# Reading a nanobody's interface with an archaeal cupin domain

The target, a cupin domain protein from Archaea: MEEILDALQAASSVTKPIMENDRVRVFDAWFKPGVKAAMHSHPDHVIYVLNGGKLKLTTSKGKTQEVDLKAWQAIWMDATSHSAENLGKTDVHLLVVELKA

The starting binder, a nanobody of 125 residues: QVQLVESGGGVVQPGRSLRLSCAASGSGFKIYYMGWYRQAPGKQRELVASIYSYRGSINYADSVKGRFTISRDNSKNTMYLQMNSLKPEDTAVYYCYAFAGTSSRSGPSVSYEYWGQGTQVTVSS

The two are predicted to dock like this:
């Protein structure tokens, strides 16, 4: 089975840890225009959009989705593995709260 | 607060091995993430290897896969980096890194990044 690491390990070029305890892990993700995050895994998580833009998400099965993110939105995301690329002309800046079991 | 102390650096010939140690000390903290970073003169600090403590998952930079092994001694809050088959491009100051929480369970959770002072590794023929 292919090893898919968590976002802080696999996408460390765009993520920075903020807080962790036994229940959650919180980090920011910052994508300058054209920046990519390698394939990484998330548990169920909430995203809060600090600065919006357009991301292309590609799942481990190769399916792609473009998502338009608007500042100040909170978004629930089911557990998934994906890569990400900033397709837009603005920085995309997210706060991510991952839920532990 | 957490204090990180590295040891084990030195000057070696290509093909030889070194083992780095990082001892974490302090009270009232839980370490979620530990790793080794390195910085060569004039370059940015880069990740070498890391352990996510929650599930024990390990990541290596592509340039060190198969040559370096990160491990942790559960009883001593000590992390190791076994560096085999050393090459001149491995020459750098190696830093221990930890991400740790210092809060009690009865209060707010706050976490901090901690860095060691670094230990020099020089690989030269």
């Amino acid at each position: 089975m292919e090893e898919i690491l968590d976002a802080l390990q696999a996408a460390s070029s765009v993520t920075k840890p903020i807080m962790e305890n036994d229940r959650v892990r919180v980090f920011d993700a910052w994508f300058k225009p054209g920046v990519k995050a390698a394939m990484h895994s998330h548990p169920d998580h909430v995203i809060y959009v600090l600065n919006g833009g357009k991301l292309k998400l590609t799942t481990s099965k190769g399916k792609t989705q473009e998502v338009d993110l608007k500042a100040w939105q909170a978004i629930w995301m089911d557990a998934t593995s994906h890569s990400a690329e900033n397709l837009g002309k603005t920085d995309v800046h997210l706060l991510v709260v991952e839920l532990k079991a | 607060q957490v204090q990180l102390v590295e040891s084990g650096g030195g000057v070696v010939q290509p093909g030889r091995s070194l083992r780095l140690s990082c001892a974490a000390s302090g009270s009232g903290f839980k370490i979620y993430y530990m790793g080794w970073y390195r910085q060569a003169p004039g370059k940015q600090r880069e990740l070498v290897a890391s352990i996510y403590s929650y599930r024990g998952s390990i990541n290596y930079a592509d340039s060190v896969k198969g040559r370096f092994t990160i491990s942790r001694d559960n009883s001593k809050n000590t992390m190791y980096l076994q560096m085999n088959s050393l090459k001149p491009e491995d020459t750098a100051v190696y830093y221990c890194y930890a991400f740790a929480g210092t809060s009690s369970r009865s209060g707010p959770s706050v976490s901090y990044e901690y860095w060691g002072q670094g230990t020099q590794v020089t690989v030269s023929s």

The site spanned the target's N-terminal helical region around Leu5 and Gln9, a strand running through Pro17 to Asn21, the loop after it, and nearby Arg25 and Lys100. At the start, the nanobody's CDR1 loop met Glu20, Asn21 and Asp22, CDR2 reached from the helical region to Lys100, and CDR3 lay along the strand. Residues are numbered sequentially along each chain, without an antibody numbering scheme.

All structures and binding changes here are a computer model's predictions, with no experimental observation behind them. In each round, a script mutated the running best and the variant was compared with it.

## Around the target's Asn21

Round 1 tried Tyr32Ile in CDR1, which gave a far poorer predicted binder. The tyrosine had rested against the target's Glu20 and Asn21, and with isoleucine the nanobody could not be placed reliably. A short, branched side chain may be a poor substitute for a broad ring on this polar surface.

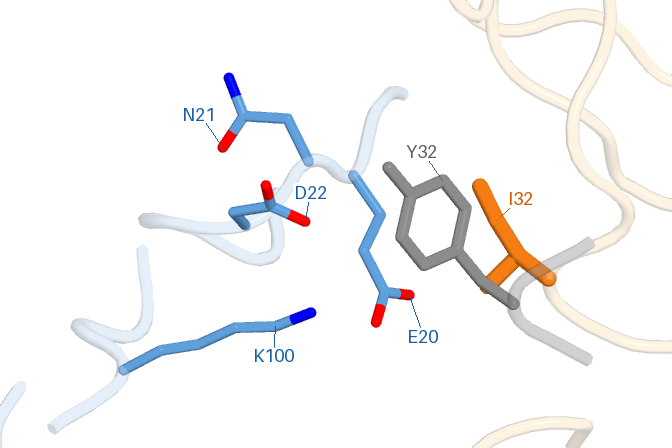
Tyr32Ile near the target's Glu20, Asn21, Asp22 and Lys100, with the old side chain in gray, the new one in orange and target residues in blue. The close-ups each come from a single predicted structure, whose polar contacts are dashed; a bond that most other predictions lack is treated as absent in the text.

In round 2, Ser109Asp in CDR3 left predicted binding about the same. Serine had touched and hydrogen-bonded to the target's Asn21, and aspartate did likewise. Either small polar group can partner an amide, and the charge brought no evident benefit. The starting design remained the running best.

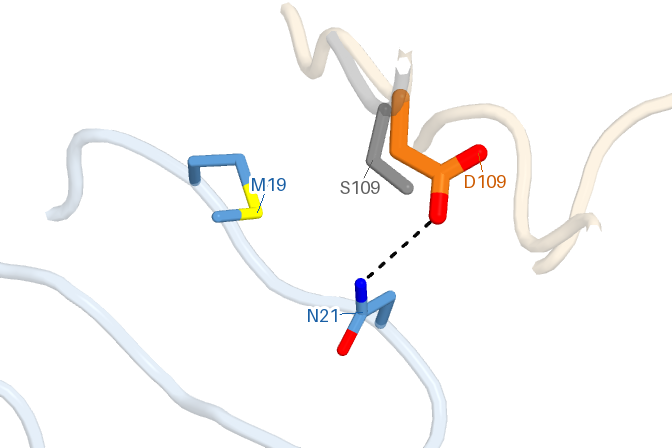
Ser109Asp beside the target's Met19 and Asn21.

## The helix and the strand

Ser57Val, the CDR2 mutation of round 3, was predicted to destabilize the complex. Serine had hydrogen-bonded to the target's Gln9 through both backbone and side chain. Valine kept the backbone bond and leaned against Leu5 and Gln9, but that nonpolar contact apparently did not make up for the hydroxyl. Serine stayed.

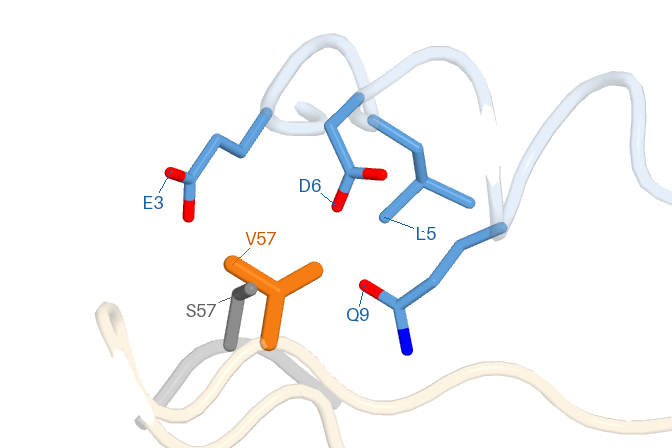
Ser57Val with the target's Glu3, Leu5, Asp6 and Gln9.

Round 4 made Phe99Tyr in CDR3, and the variant was a much poorer predicted binder. Phenylalanine had covered the target's Pro17, Ile18 and Met19, whereas the tyrosine version had no dependable bound structure. The extra hydroxyl may have lacked room or a polar partner on this hydrophobic stretch, and it was not carried forward.

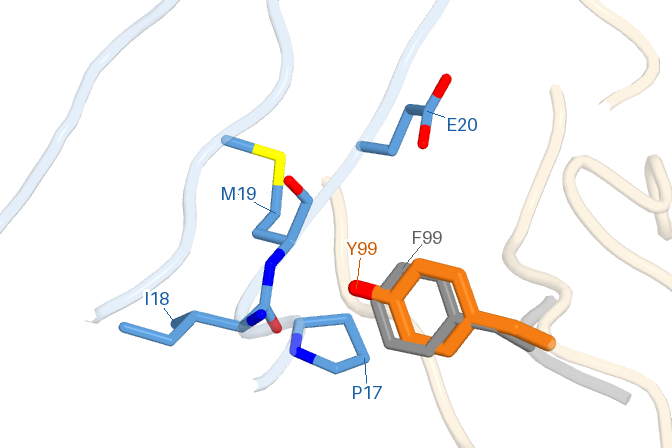
Phe99Tyr against the target's Pro17, Ile18, Met19 and Glu20.

## Near the target's Asp6 and Asp22

Round 5 introduced Tyr33Arg in CDR1, a mutation predicted to stabilize the complex. Tyrosine had only grazed the target's Leu8 and Gln9. Arginine lay against Leu8 and formed a salt bridge with Asp6, which plausibly outweighed its closeness to the positive Arg25.

Elsewhere, the binder's Tyr32 gained hydrogen bonds to the side chain and backbone of the target's Asp22, and Ser104 paired with Asp22 backbone to backbone. Ser109 lost its bond to Asn21. This variant became the running best.

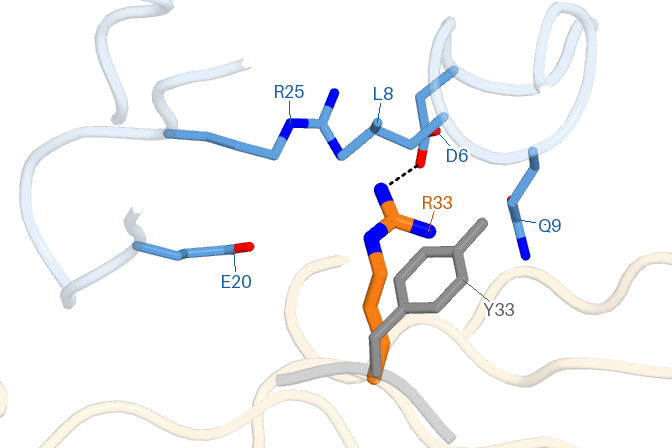
Tyr33Arg among the target's Asp6, Leu8, Gln9, Glu20 and Arg25.

With Arg105Ser in CDR3, round 6 produced a poorer predicted binder. Arginine's backbone had hydrogen-bonded to the target's Arg23, despite the neighboring positive charges, while serine made no lasting contact. The new bonds from the binder's Tyr32 and Ser104 to Asp22 also vanished, although Ser109 regained Asn21. Arg105, which was retained, may help hold this part of CDR3 against the target's loop.

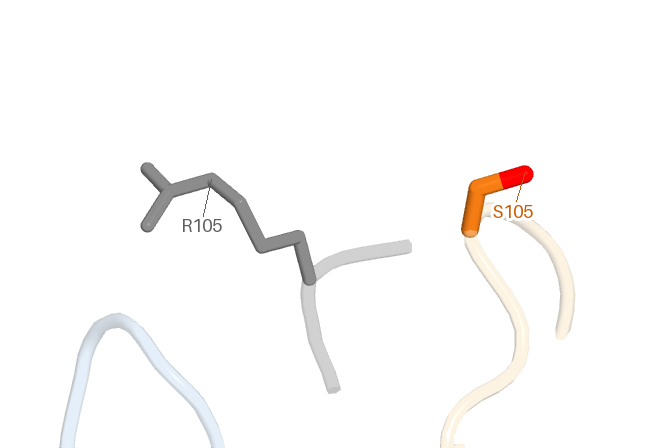
Arg105Ser, with the old binder laid onto the new pose and no target residue near enough to be drawn.

## Around the target's Glu20

Round 7 tested Ser111Thr in CDR3, which was predicted to destabilize the complex severely. Serine had sat against the target's Met19 and hydrogen-bonded to the backbone of Glu20. Threonine also has a hydroxyl, yet no trustworthy pose emerged. Its extra methyl group may not fit so close to the strand, and serine was kept.

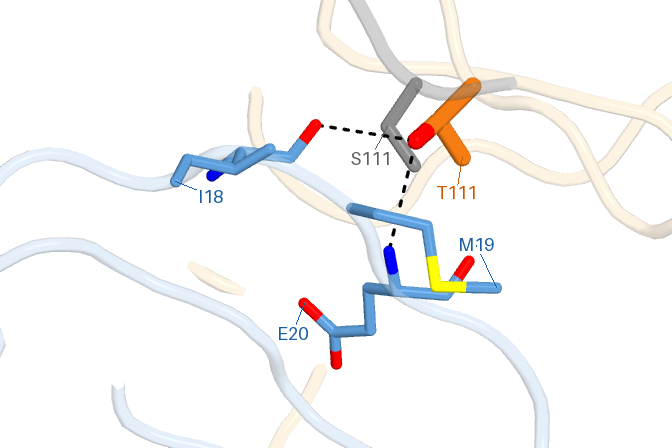
Ser111Thr alongside the target's Ile18, Met19 and Glu20.

Tyr52Glu in CDR2 followed in round 8, with little change in predicted binding. Tyrosine had touched and hydrogen-bonded to the target's Glu20 and Arg25. Glutamate instead formed a salt bridge with Arg25 but sat near the negative Asp6.

The binder's Ser109 recovered its bond to Asn21, while Tyr32 and Ser104 lost their bonds to the Asp22 backbone and Ser57 lost its side-chain bond to Gln9. Gains and losses seem to have canceled, and the running best was unchanged.

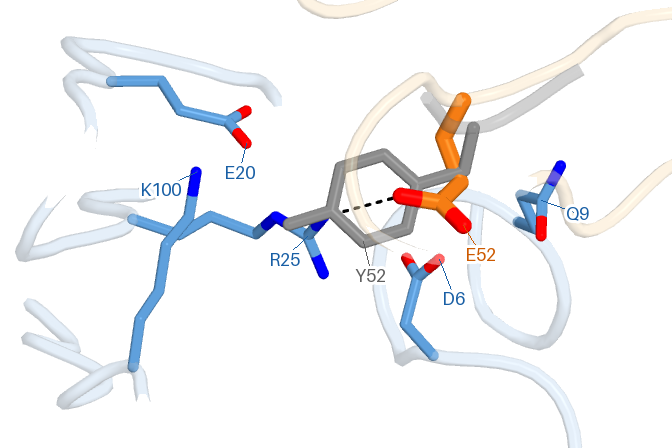
Tyr52Glu with the target's Asp6, Gln9, Glu20, Arg25 and Lys100.

Round 9 put the opposite charge there with Tyr52Arg, yielding a far poorer predicted binder. Tyrosine's contacts with the target's Glu20 and Arg25 gave way to an uncertain pose. A long, positive side chain might have been crowded and repelled by the target's Arg25 and the binder's own Arg33. It was discarded.

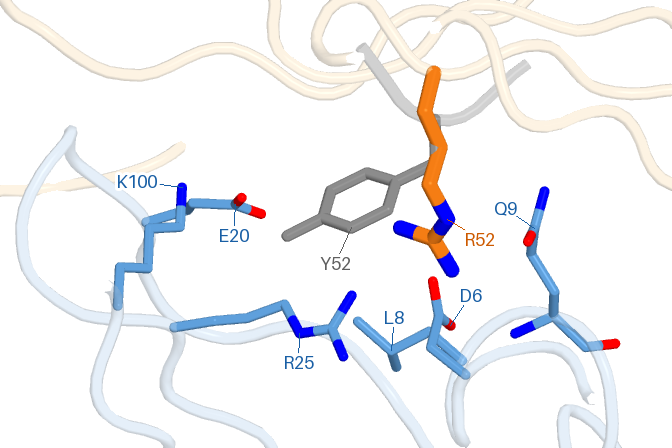
Tyr52Arg, with the variant laid onto the earlier design's pose, near the target's Asp6, Leu8, Gln9, Glu20, Arg25 and Lys100.

## The target's Lys100 and the strand

In round 10, Tyr54Glu in CDR2 made a better predicted binder. Tyrosine had simply rested on the target's Lys100. Glutamate preserved that contact and added a salt bridge, though it also came near the negative Glu20.

Further salt bridges appeared from the binder's Arg33 to the target's Glu20, and from its Arg55 to Glu3. The benefit may therefore have come from a wider set of charge pairs as well as the lysine itself. Glu54 joined Arg33 in the running best.

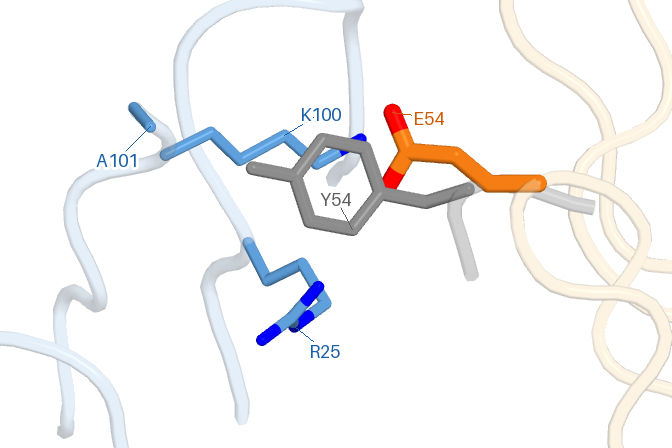
Tyr54Glu near the target's Arg25, Lys100 and Ala101.

Round 11 combined Phe99His + Ser111Glu in CDR3, a pair predicted to destabilize the complex greatly. Phenylalanine had covered the target's Pro17 through Met19, and serine had bonded to the Glu20 backbone. The variant had no reliable placement. Histidine is more polar than phenylalanine and glutamate is larger than serine, so either could have been responsible. Neither was kept.

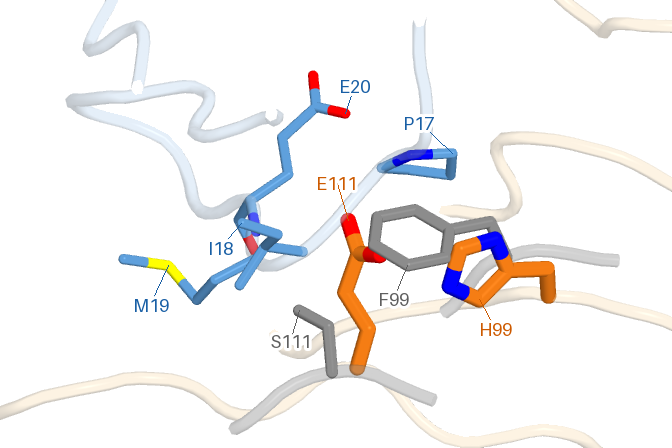
Phe99His + Ser111Glu beside the target's Pro17, Ile18, Met19 and Glu20.

## CDR2 and the target's Gln9

Round 12 paired Tyr52Thr + Asn59Phe in CDR2, and together they were predicted to stabilize the complex. Threonine gave up tyrosine's contacts with the target's Glu20 and Arg25 and settled against Gln9. Phenylalanine touched Leu5 and Gln9 as asparagine had, without the hydrogen bond to the Gln9 backbone. The binder's Ser57 also switched its side-chain bond from Gln9 to Glu3.

Both mutations entered the running best, though this round alone could not divide the credit.

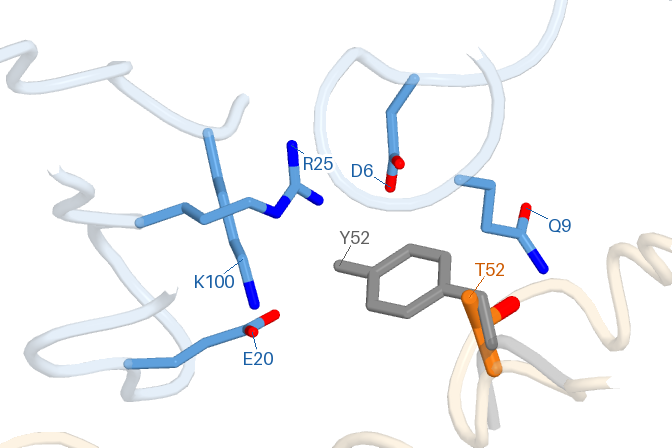
Tyr52Thr with the target's Asp6, Gln9, Glu20, Arg25 and Lys100.

The reversion Phe59Asn in round 13 was predicted to leave the complex about as stable as before. Asparagine kept the contacts with the target's Leu5 and Gln9 and restored the bond to the Gln9 backbone, while the binder's Arg55 lost its salt bridge to Glu3. The running best kept Phe59.

This comparison pointed to Tyr52Thr as the main source of the previous gain. A compact, neutral residue may sit more comfortably amid the mixed charges than tyrosine, glutamate or arginine, though the charged versions were tested before Glu54 was present.

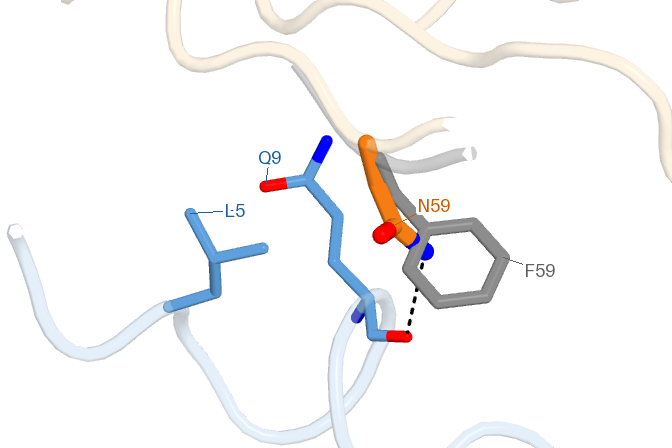
Phe59Asn next to the target's Leu5 and Gln9.

## Contacts across the three loops

Ile58Thr + Tyr97Gly, in CDR2 and CDR3 respectively, gave a much poorer predicted binder in round 14. Residue 58 only brushed the target's Leu5 and Gln9 before and after, and glycine lost tyrosine's faint contact with Pro17. Elsewhere, the binder's Tyr32 and Ser104 lost their bonds to the Asp22 backbone and Glu54 no longer lay against Lys100, while Ser109 regained Asn21.

The small local changes do not explain so large a drop. Either original residue might support the nanobody's loops from within, and both were retained.

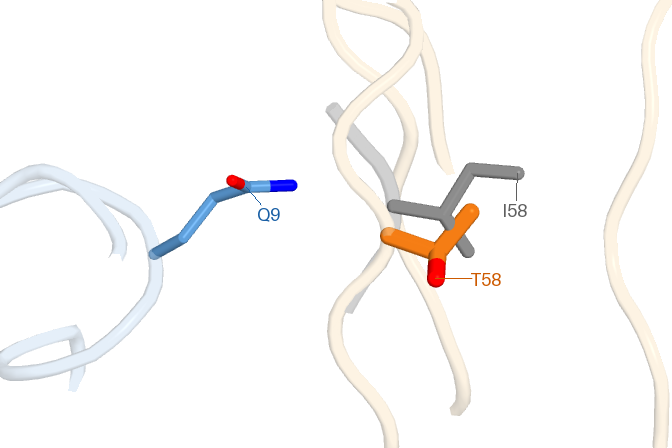
Ile58Thr near the target's Gln9.

Round 15 brought Tyr32Asp + Ser57Gly, in CDR1 and CDR2, and the modelled complex was strongly destabilized. Tyrosine had rested on the target's Glu20 and Asn21 and bonded to Asp22, while serine had bonded to Glu3 and, through its backbone, Gln9. No credible pose remained. Aspartate would put negative charge near acidic residues, and glycine would remove a hydroxyl and loosen the loop, but their effects could not be separated. The pair was dropped.

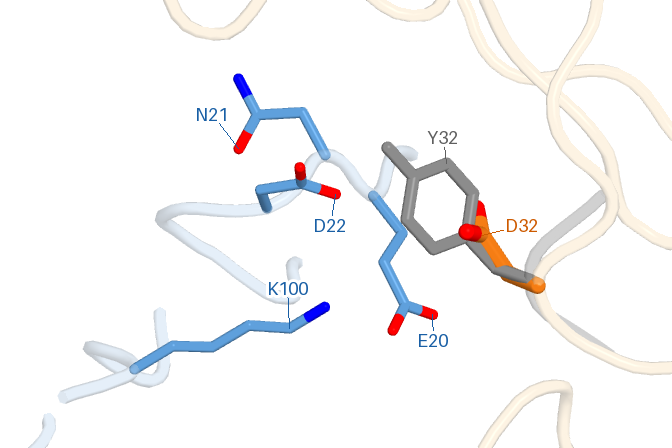
Tyr32Asp, with the variant laid onto the earlier design's pose, near the target's Glu20, Asn21, Asp22 and Lys100.

In round 16, Arg33Phe in CDR1 resulted in a far poorer predicted binder. Arginine had formed salt bridges with the target's Asp6 and Glu20 and touched Leu8, whereas phenylalanine met only Pro17. The binder's Glu54 also stopped resting against Lys100, and Arg55 lost its bridge to Glu3. With arginine favored over both tyrosine and phenylalanine, a long, positive side chain appeared to matter here, and Arg33 stayed.

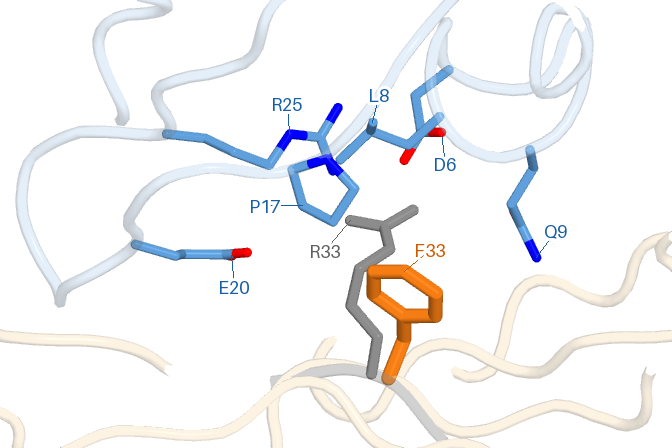
Arg33Phe among the target's Asp6, Leu8, Gln9, Pro17, Glu20 and Arg25.

## The whole interface

The best design overall came from round 12 and carried Tyr33Arg + Tyr52Thr + Tyr54Glu + Asn59Phe. It was a far better predicted binder than the starting nanobody, although confidence in its modelled interface was only moderate.

Its sequence: QVQLVESGGGVVQPGRSLRLSCAASGSGFKIYRMGWYRQAPGKQRELVASITSERGSIFYADSVKGRFTISRDNSKNTMYLQMNSLKPEDTAVYYCYAFAGTSSRSGPSVSYEYWGQGTQVTVSS

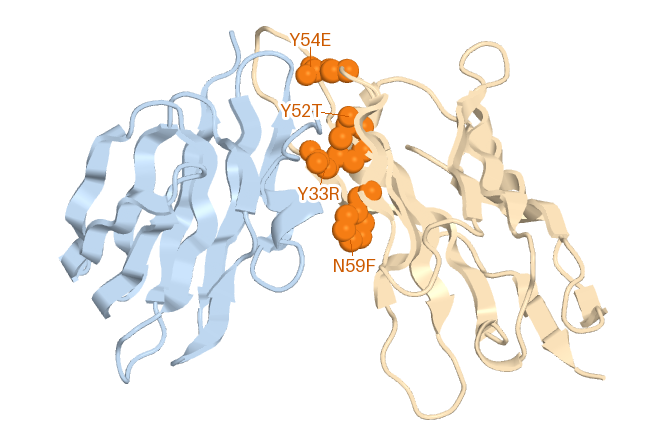
The whole final complex, with the target in pale blue, the binder in pale orange and side chains that differ from the start as orange spheres.

The predictions favor a binder that matches this target's charges residue by residue: arginine at binder position 33 for the target's Asp6 and Glu20, and glutamate at 54 for Lys100. Lys30 and Arg55 added salt bridges to Asp22 and Glu3, though neither was mutated. Around the target's Gln9, the predictions favor small polar residues, threonine at 52 and serine at 57. Position 59 accepted asparagine or phenylalanine, and 109 accepted serine or aspartate.

They also favor keeping the binder's Phe99 on the hydrophobic Pro17 to Met19 stretch, the small Ser111 against the Glu20 backbone, Tyr32 across Glu20 to Asp22, and Arg105 beside Arg23. They argue against added polarity at 99, extra bulk at 111, losing the ring at 32, an aromatic residue at 33, arginine at 52, valine at 57, and trimming Ile58 and Tyr97 together.